A minibinder series against a Gilvibacter DUF7793 protein

An isoleucine stands at the start of a target helix, its hydrophobic side chain offered to the binder right beside an arginine. It marks one end of the site on the DUF7793 domain-containing protein from Gilvibacter, addressed here by a helical minibinder of 76 residues. All structures and binding effects below are computed predictions, and none is an experimental measurement.

Target sequence: MNQAVVFEKAKFWRDQDILFITFHNRDICHSMPLAAMERYVDTIHALCENKPTPFLIDVTDALGSYSIAAAKYFGKCKKLEKIRVAEAFVANRIGSKLTIRSFKRIYDSKTPYEICDTTKEALAYCKQFVK

Starting binder: SRKAAEAELIRSHDALLDWIEDNAKSGELTEENVVRRADRIWARFAELTGGKVEPEDQQIYRGVVMIVYRYVKENR

Computed backbone of the complex, before any changes:
């Protein structure tokens, strides 16, 4: 595992040319603020070092409600446009799966993605995009 | 099984989003028609799971469908 950047409710690290993201907001009464997502995107950009990189995004421990502003920012962010080559989401709740599918359709229809039940499946998807 | 019910819900949801996009410039695309379709899909999911559904997931579902509806309407 390379250097990890740890926040109160998220963790980011790069390993084997995959960017790993874990969101773990367990407060179902609070959504992710836009300012937090802005900082997360800056962290992702720094960790990827301008290299095209697949993302593995684990939301299995994320119970908070979605944030429209944060999701829109993440999906439409130009900072990640040439870096984010694919996304594999690890998700186990039907609400999370529906939210991901909906936001991907309207805020980022260009990035290939899959929603996976397990980290193993998500890794397999990401590896298809590693050079 | 629960997994099969979720797969049907996801397929139906994707079809609803397709319908919204296909009807972006149609008089058929109204809040009432979208809500009616979303509620029917959720009712089927609730039926298939024997009523074992989480209330917050229904609210999330309706919310994300309406977000897509408004996005398509504003960008048509």
């Amino acid at each position: 595992m390379n250097q990890a950047v740890v926040f109160e409710k998220a963790k980011f690290w790069r390993d084997q040319d995959i960017l790993f993201i874990t969101f773990h907001n367990r407060d179902i009464c609070h959504s992710m603020p836009l300012a937090a997502m802005e900082r997360y995107v800056d962290t992702i950009h720094a960790l990827c070092e301008n290299k095209p990189t697949p993302f593995l995004i684990d939301v299995t421990d994320a119970l908070g409600s979605y944030s429209i502003a944060a999701a829109k920012y993440f999906g439409k962010c130009k900072k990640l446009e040439k870096i984010r080559v694919a996304e594999a989401f690890v998700a186990n709740r039907i609400g999370s799966k529906l939210t991901i599918r909906s936001f991907k359709r309207i805020y980022d229809s260009k990035t290939p993605y899959e929603i996976c039940d397990t980290t193993k499946e998500a890794l397999a998807y990401c590896k298809q995009f590693v050079k | 099984s629960r997994k099969a019910a979720e797969a049907e819900l996801i397929r139906s949801h994707d079809a609803l989003l397709d319908w919204i996009e296909d009807n972006a410039k149609s008089g058929e695309l109204t809040e009432e028609n979208v809500v009616r379709r979303a509620d029917r899909i959720w009712a089927r999911f609730a039926e298939l799971t024997g009523g074992k559904v989480e209330p917050e997931d229904q609210q999330i579902y309706r919310g994300v469908v309406m977000i897509v509806y408004r996005y398509v309407k504003e960008n048509r």

That isoleucine is I94, and its helix continues through L98, T99, S102 and I106, with basic residues K97, R101 and R105 along the way. In the starting design, binder helix 1 lays L9, I10, H13 and L17 along this stretch. Its acids form salt bridges: E6 with target K97, D14 with R101, and D18 and E21 with R105. Binder helix 3 runs from D57, paired with target R93, through I60, Y61, V64, I67 and V68 to Y71, which meets target I106 and Y107. Each candidate is made from, and compared with, the baseline, meaning the best design so far. All mutations are in the binder.

Candidate 1. E56D leaves predicted binding unchanged. The glutamate, on helix 3, only grazes target R93, and the shorter aspartate has no lasting contact with the target. Neighbouring binder D57 also stops packing against target I94. The mutation keeps the charge and shortens a side chain that was scarcely engaged, which may be why it matters so little. The starting design remains the baseline.

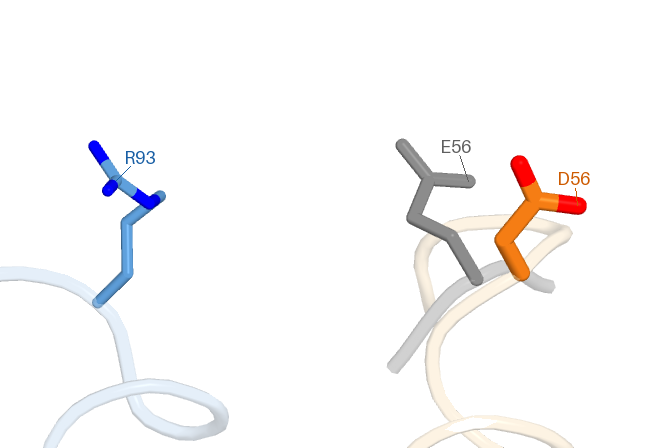
E56D near target R93, with the old side chain in gray, the new one in orange and target residues in blue. In every panel, a dashed line is a polar contact in that particular model; some don't hold up in repeat predictions, and the text doesn't count them.

Candidate 2. With E6F, predicted binding is greatly reduced. On helix 1, E6 rests against target I94 and pairs with K97. Phenylalanine touches both but cannot form the salt bridge. Around it, binder W42 comes onto target I94 while binder I10 leaves it, and binder V64 loses target Y66. A bulky ring may disturb the fit around I94, although this candidate alone cannot separate added bulk from lost charge. The mutation is dropped.

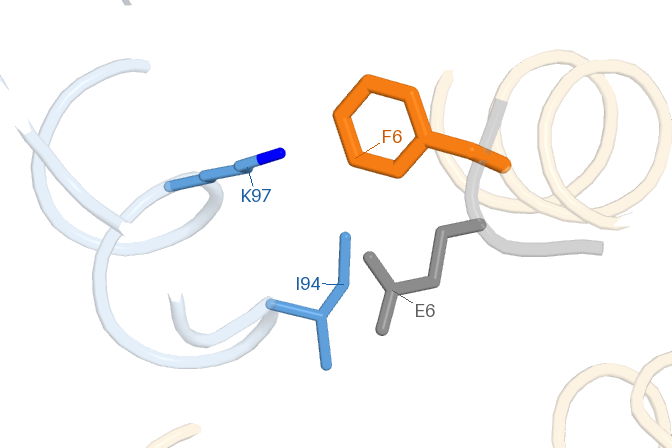
E6F with target I94 and K97.

Candidate 3. Predicted binding is reduced by V64H. The valine, in the middle of helix 3, sits against target Y66 and T99. Histidine keeps the T99 contact and forms hydrogen bonds to Y66 and S102, and binder D57 and I60 gain some packing. Farther along, however, binder I67 loses target I68 and F103, and binder Y71 loses its hydrogen bond to the I106 backbone. The larger polar ring seems to make its own bonds at the expense of the rest of the helix. V64 stays.

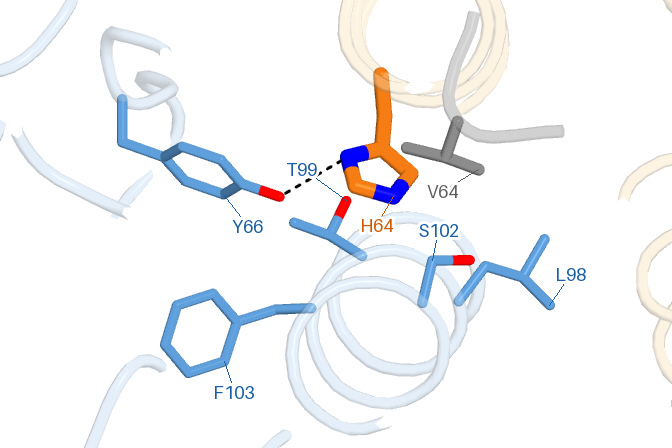
V64H among target Y66, L98, T99, S102 and F103.

Candidate 4. I67L makes no appreciable difference to predicted binding. Isoleucine at this helix 3 position contacts target Y66, I68 and F103. Leucine holds on to I68 and F103 and exchanges Y66 for I106. The two side chains match in size and differ in branching, and this hydrophobic patch appears to accept either shape. The baseline keeps I67.

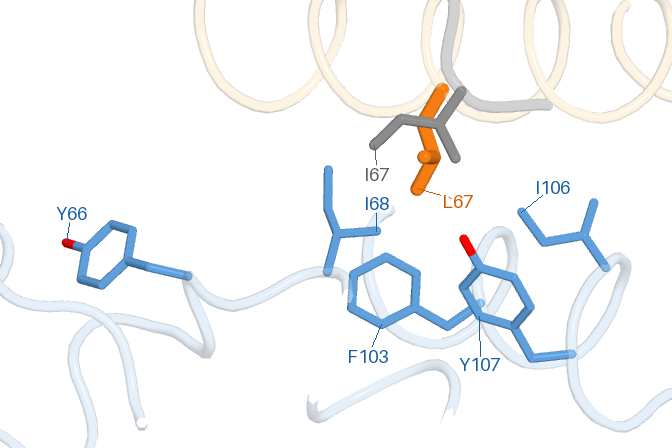
I67L with target Y66, I68, F103, I106 and Y107.

Candidate 5. Predicted binding is improved with I60M. On helix 3, the isoleucine lies against target Y66 and G95, whereas methionine lies against G95 and S96. Binder D57 adds packing on target R93, and binder V64 trades target Y66 for F103. Glycine has no side chain, so a flexible, unbranched methionine may settle more closely over this part of the target helix than a branched isoleucine can. I60M is carried forward as the new baseline.

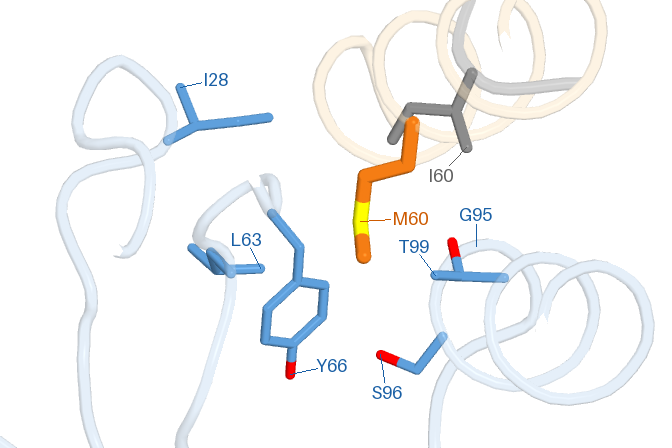
I60M with target I28, L63, Y66, G95, S96 and T99.

Candidate 6. After E56W, predicted binding is about the same. In the I60M baseline, E56 lies against target loop residues I28 and L63, and tryptophan retains only I28. Binder E21 and V68 gain packing on target R105 and S102, respectively, while binder F45 and D57 lose theirs on I94 and R93. The salt bridge from binder E6 to target K97 also disappears without a net penalty, which suggests that it is dispensable. The tryptophan is not kept.

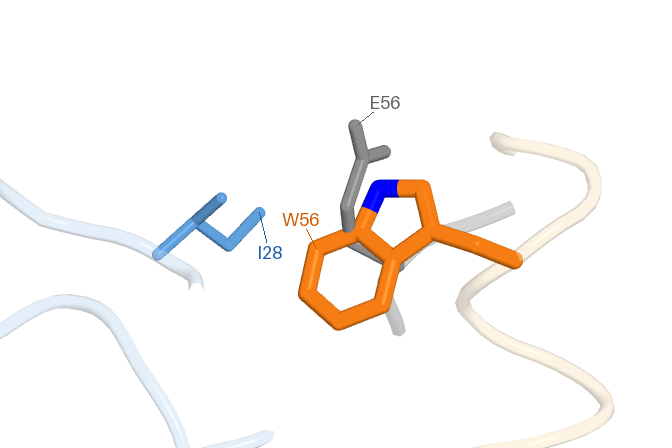
E56W beside target I28, with the old binder superimposed on the new pose.

Candidate 7. E56L yields unchanged predicted binding. Leucine packs against target R93 in place of the glutamate's contacts with I28 and L63, and binder Q59 comes away from I28. A medium-sized hydrophobic residue thus finds a different partner with no evident advantage, as might be expected at the rim of an interface. The baseline is still the I60M design.

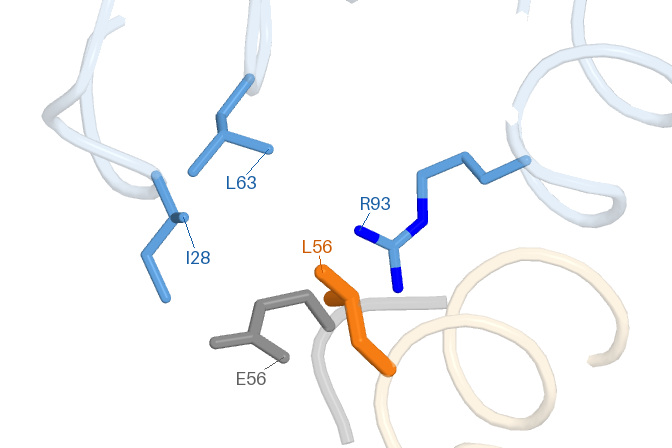
E56L near target I28, L63 and R93.

Candidate 8. Predicted binding holds steady with I10Q. The helix 1 isoleucine spans target I94 and R101, while the polar glutamine touches only R101. Binder D14 gains a backbone hydrogen bond with target R105, and binder M60 reaches I28 and L63. Meanwhile, binder V64 and I67 leave target F103, and I67 also leaves I68. These gains and losses may offset one another. I10 is retained.

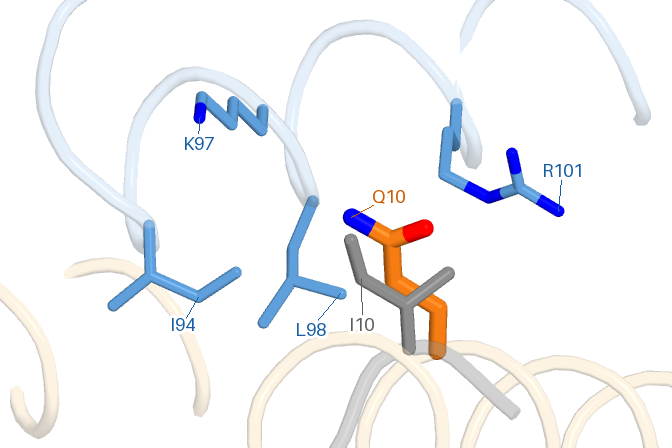
I10Q with target I94, K97, L98 and R101.

Candidate 9. For E54D, predicted binding is unchanged. This residue sits in the binder loop before helix 3, where glutamate makes only glancing contact with target R93. Aspartate forms a salt bridge with that arginine. Ion pairs on exposed loops compete with water and restrict motion, which could explain why the new one brings no benefit. The mutation is not carried forward.

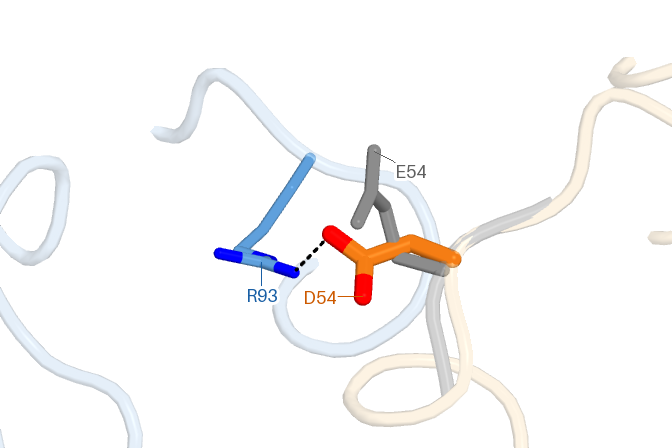
E54D beside target R93.

Candidate 10. V64H, now on the I60M baseline, reduces predicted binding. Valine here contacts target T99 and F103, while histidine packs against T99 and S102 and hydrogen-bonds to the serine. Binder D14 and M60 pick up contacts, but, as in candidate 3, binder I67 loses target F103 and binder Y71 loses its bond to the I106 backbone. The same pattern in both backgrounds supports the inference that a compact nonpolar residue fits position 64 better. The valine stays.

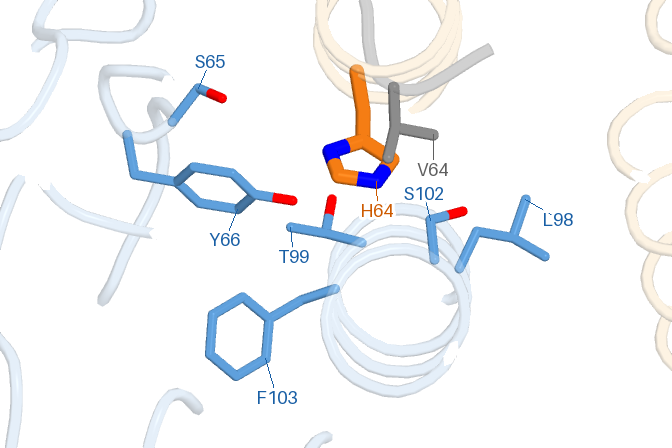
V64H with target S65, Y66, L98, T99, S102 and F103.

Candidate 11. D14E leaves predicted binding level with the baseline. Aspartate on helix 1 packs against target R101 and forms a salt bridge with it. The longer glutamate pairs with R105 instead and also makes a backbone hydrogen bond with that residue. These arginines lie one helical turn apart, and an acid at position 14 appears to be served equally well by either. D14 is kept.

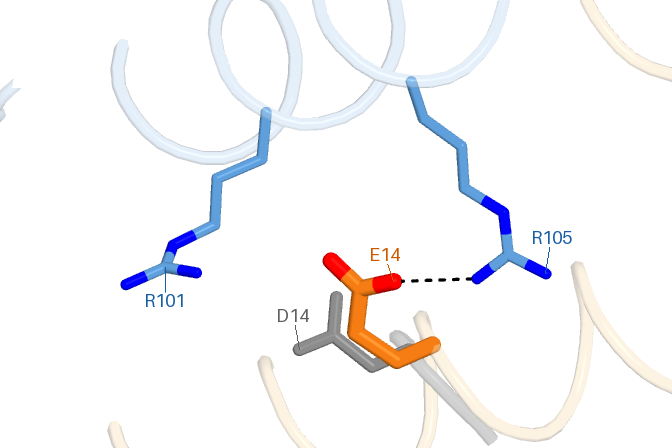
D14E with target R101 and R105.

Candidate 12. Predicted binding is essentially unchanged by E56R. Arginine only brushes target I28, where glutamate lay against I28 and L63. Binder D57 loses packing on target R93 and I94, and the bridge from binder E6 to K97 opens, while binder E21 and V68 gain packing on R105 and S102. With acidic, aromatic, aliphatic and basic replacements all neutral, position 56 seems to contribute little. The baseline stands.

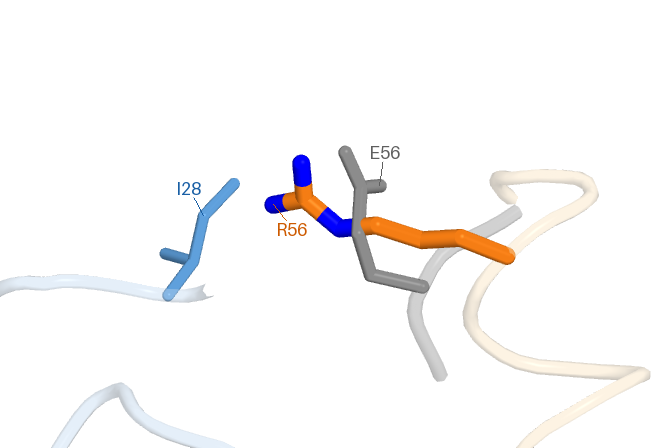
E56R near target I28, with the old binder overlaid on the new pose.

Candidate 13. Y71M has no clear effect on predicted binding. Near the end of helix 3, tyrosine rests on target I106 and Y107 and hydrogen-bonds to the I106 backbone. Methionine preserves the packing without the bond, so hydrophobic coverage may be enough here. This also suggests that losing the same bond does not by itself account for the V64H results. Y71 remains.

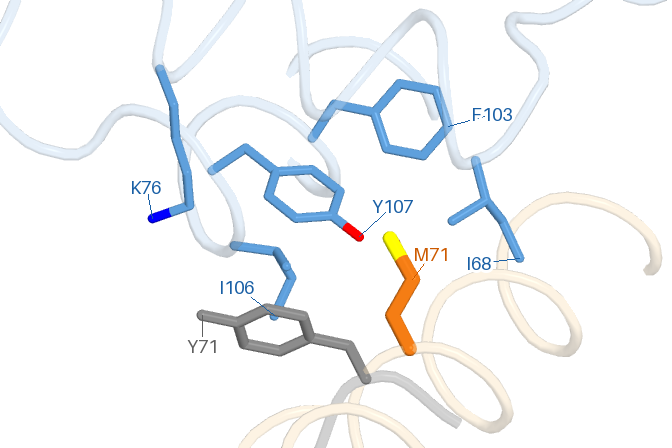
Y71M with target I68, K76, F103, I106 and Y107.

Candidate 14. On the I60M baseline, E6F sharply reduces predicted binding. Phenylalanine again contacts target I94 and K97 and gives up the glutamate's salt bridge. Binder W42 moves onto I94 as binder L9 and I10 both leave it, and binder L17 loses target S102, although M60 gains I28 and L63. Since candidates 6 and 12 lose the K97 bridge at no net cost, the likelier cause is the ring upsetting how helix 1 sits around I94. E6 stays.

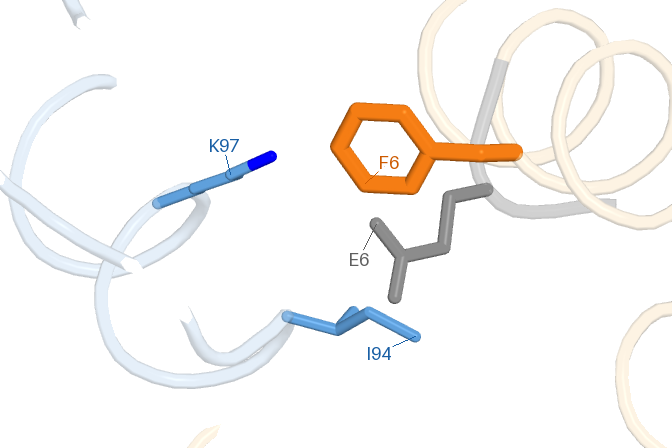
E6F beside target I94 and K97.

Candidate 15. With I10K, predicted binding stays where it was. Lysine keeps the isoleucine's contact with target R101, loses I94, and brings a positive charge close to target K97. Helix 3 adjusts, with M60 gaining target L63, I67 moving from I68 and F103 to Y66, and V64 leaving F103. Together with I10Q, this suggests that position 10 is exposed enough for water to accommodate a polar or charged tip. The lysine is not adopted.

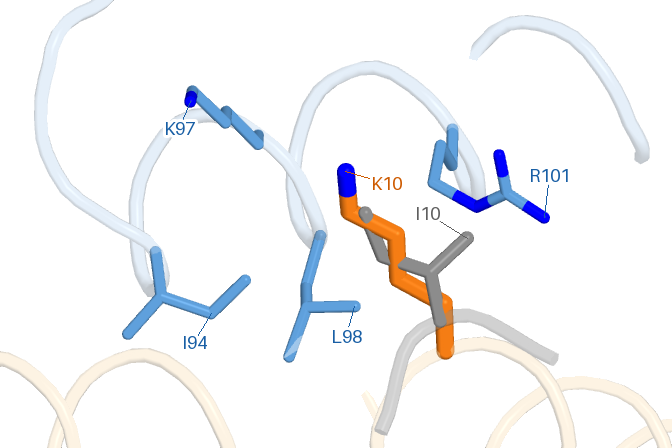
I10K among target I94, K97, L98 and R101.

Candidate 16. E21V results in unchanged predicted binding. The glutamate, late in helix 1, forms a salt bridge with target R105, whereas valine just skims I106. Helix 3 contacts rearrange as in candidate 15, and binder Y71 adds target I68. Binder D18 is also placed to pair with R105, which may make the acid at position 21 redundant. The baseline keeps E21.

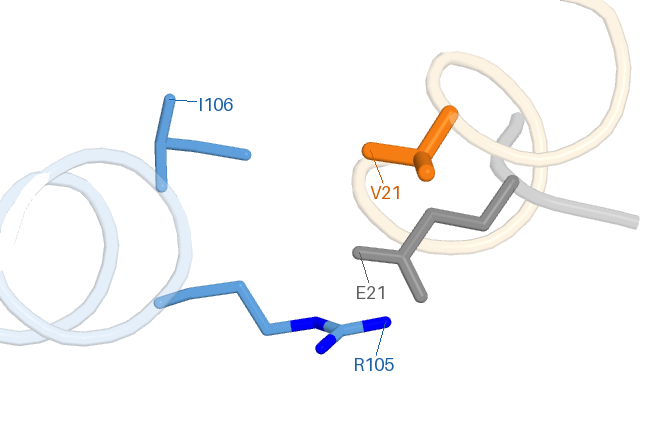
E21V near target R105 and I106.

Candidate 17. Predicted binding is greatly reduced with D14P. The aspartate's packing and salt bridge with target R101 vanish, proline makes no stable contact, and the binder shifts on the target. Binder L17 loses target S102, and on helix 3, E56 loses I28 and D57 loses G95. D14E shows that the R101 pairing can be exchanged for another. Proline, however, both removes the charge and lacks the amide hydrogen that a helix needs, so distortion of helix 1 probably contributes. The mutation is dropped.

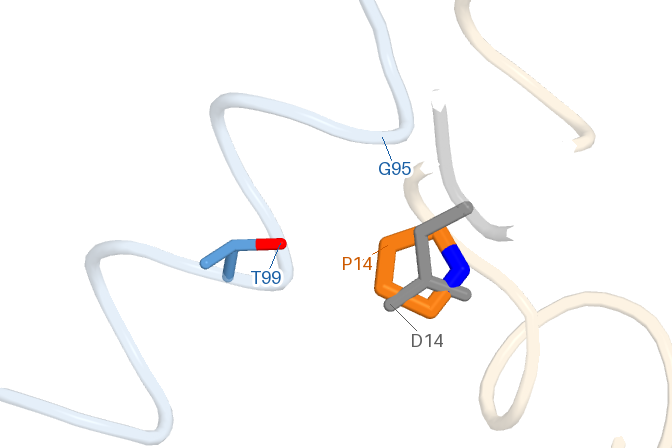
D14P with target G95 and T99, the old binder superimposed on the new pose.

Candidate 18. Y61F improves predicted binding. Both rings pack from helix 3 against target L98, and they differ only by a hydroxyl. Binder M60 gains target L63, I67 gains Y66 and Y71 gains I68. Binder H13 loses its hydrogen bond to target S102, V64 leaves F103 and I67 leaves I68. These exchanges do not clearly explain the result, though a fully nonpolar ring may be easier to bury beside a leucine. Y61F joins the baseline.

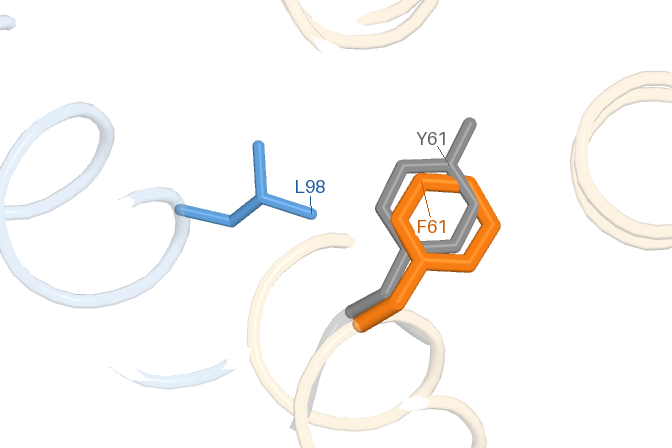
Y61F against target L98.

The best design of the series is I60M/Y61F. Its predicted binding is greatly improved over the starting design, and its interface is modelled with confidence.

Final binder: SRKAAEAELIRSHDALLDWIEDNAKSGELTEENVVRRADRIWARFAELTGGKVEPEDQQMFRGVVMIVYRYVKENR

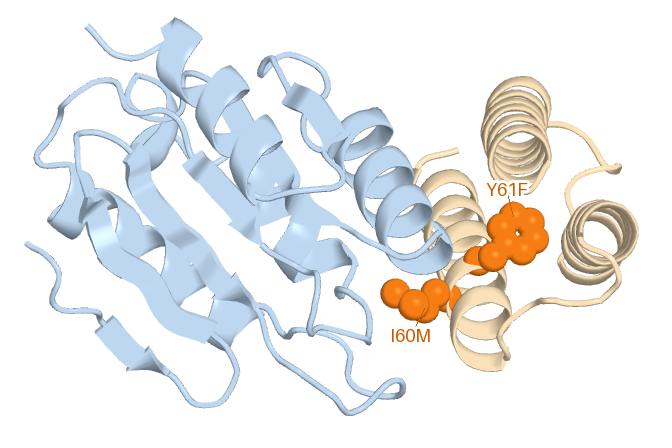
The whole final complex, with the target in pale blue, the binder in pale orange and the I60M/Y61F side chains as orange spheres.

For this target, the predictions favor a nonpolar core bordered by acids. On binder helix 3, they prefer a flexible methionine at 60, covering target I28, L63, G95 and S96, a phenylalanine at 61 against L98, and a compact valine at 64 against T99 and S102. Binder positions 67 and 71 extend the hydrophobic surface and accept leucine and methionine, respectively. Binder L9, H13, L17 and F45 also pack along the target helix, while D57 pairs with R93 and bonds to the G95 backbone, although no candidate varies these residues.

Along helix 1, the modelled interface sets acids opposite target R101 and R105, with either aspartate or glutamate serving at binder position 14. Positions 10, 21, 54 and 56 tolerate the replacements tried, and an added salt bridge or hydrogen bond is no guarantee of better predicted binding. The predictions favor keeping glutamate at 6 beside target I94, and avoiding a bulky aromatic ring there, histidine at 64, and proline within the helix at 14.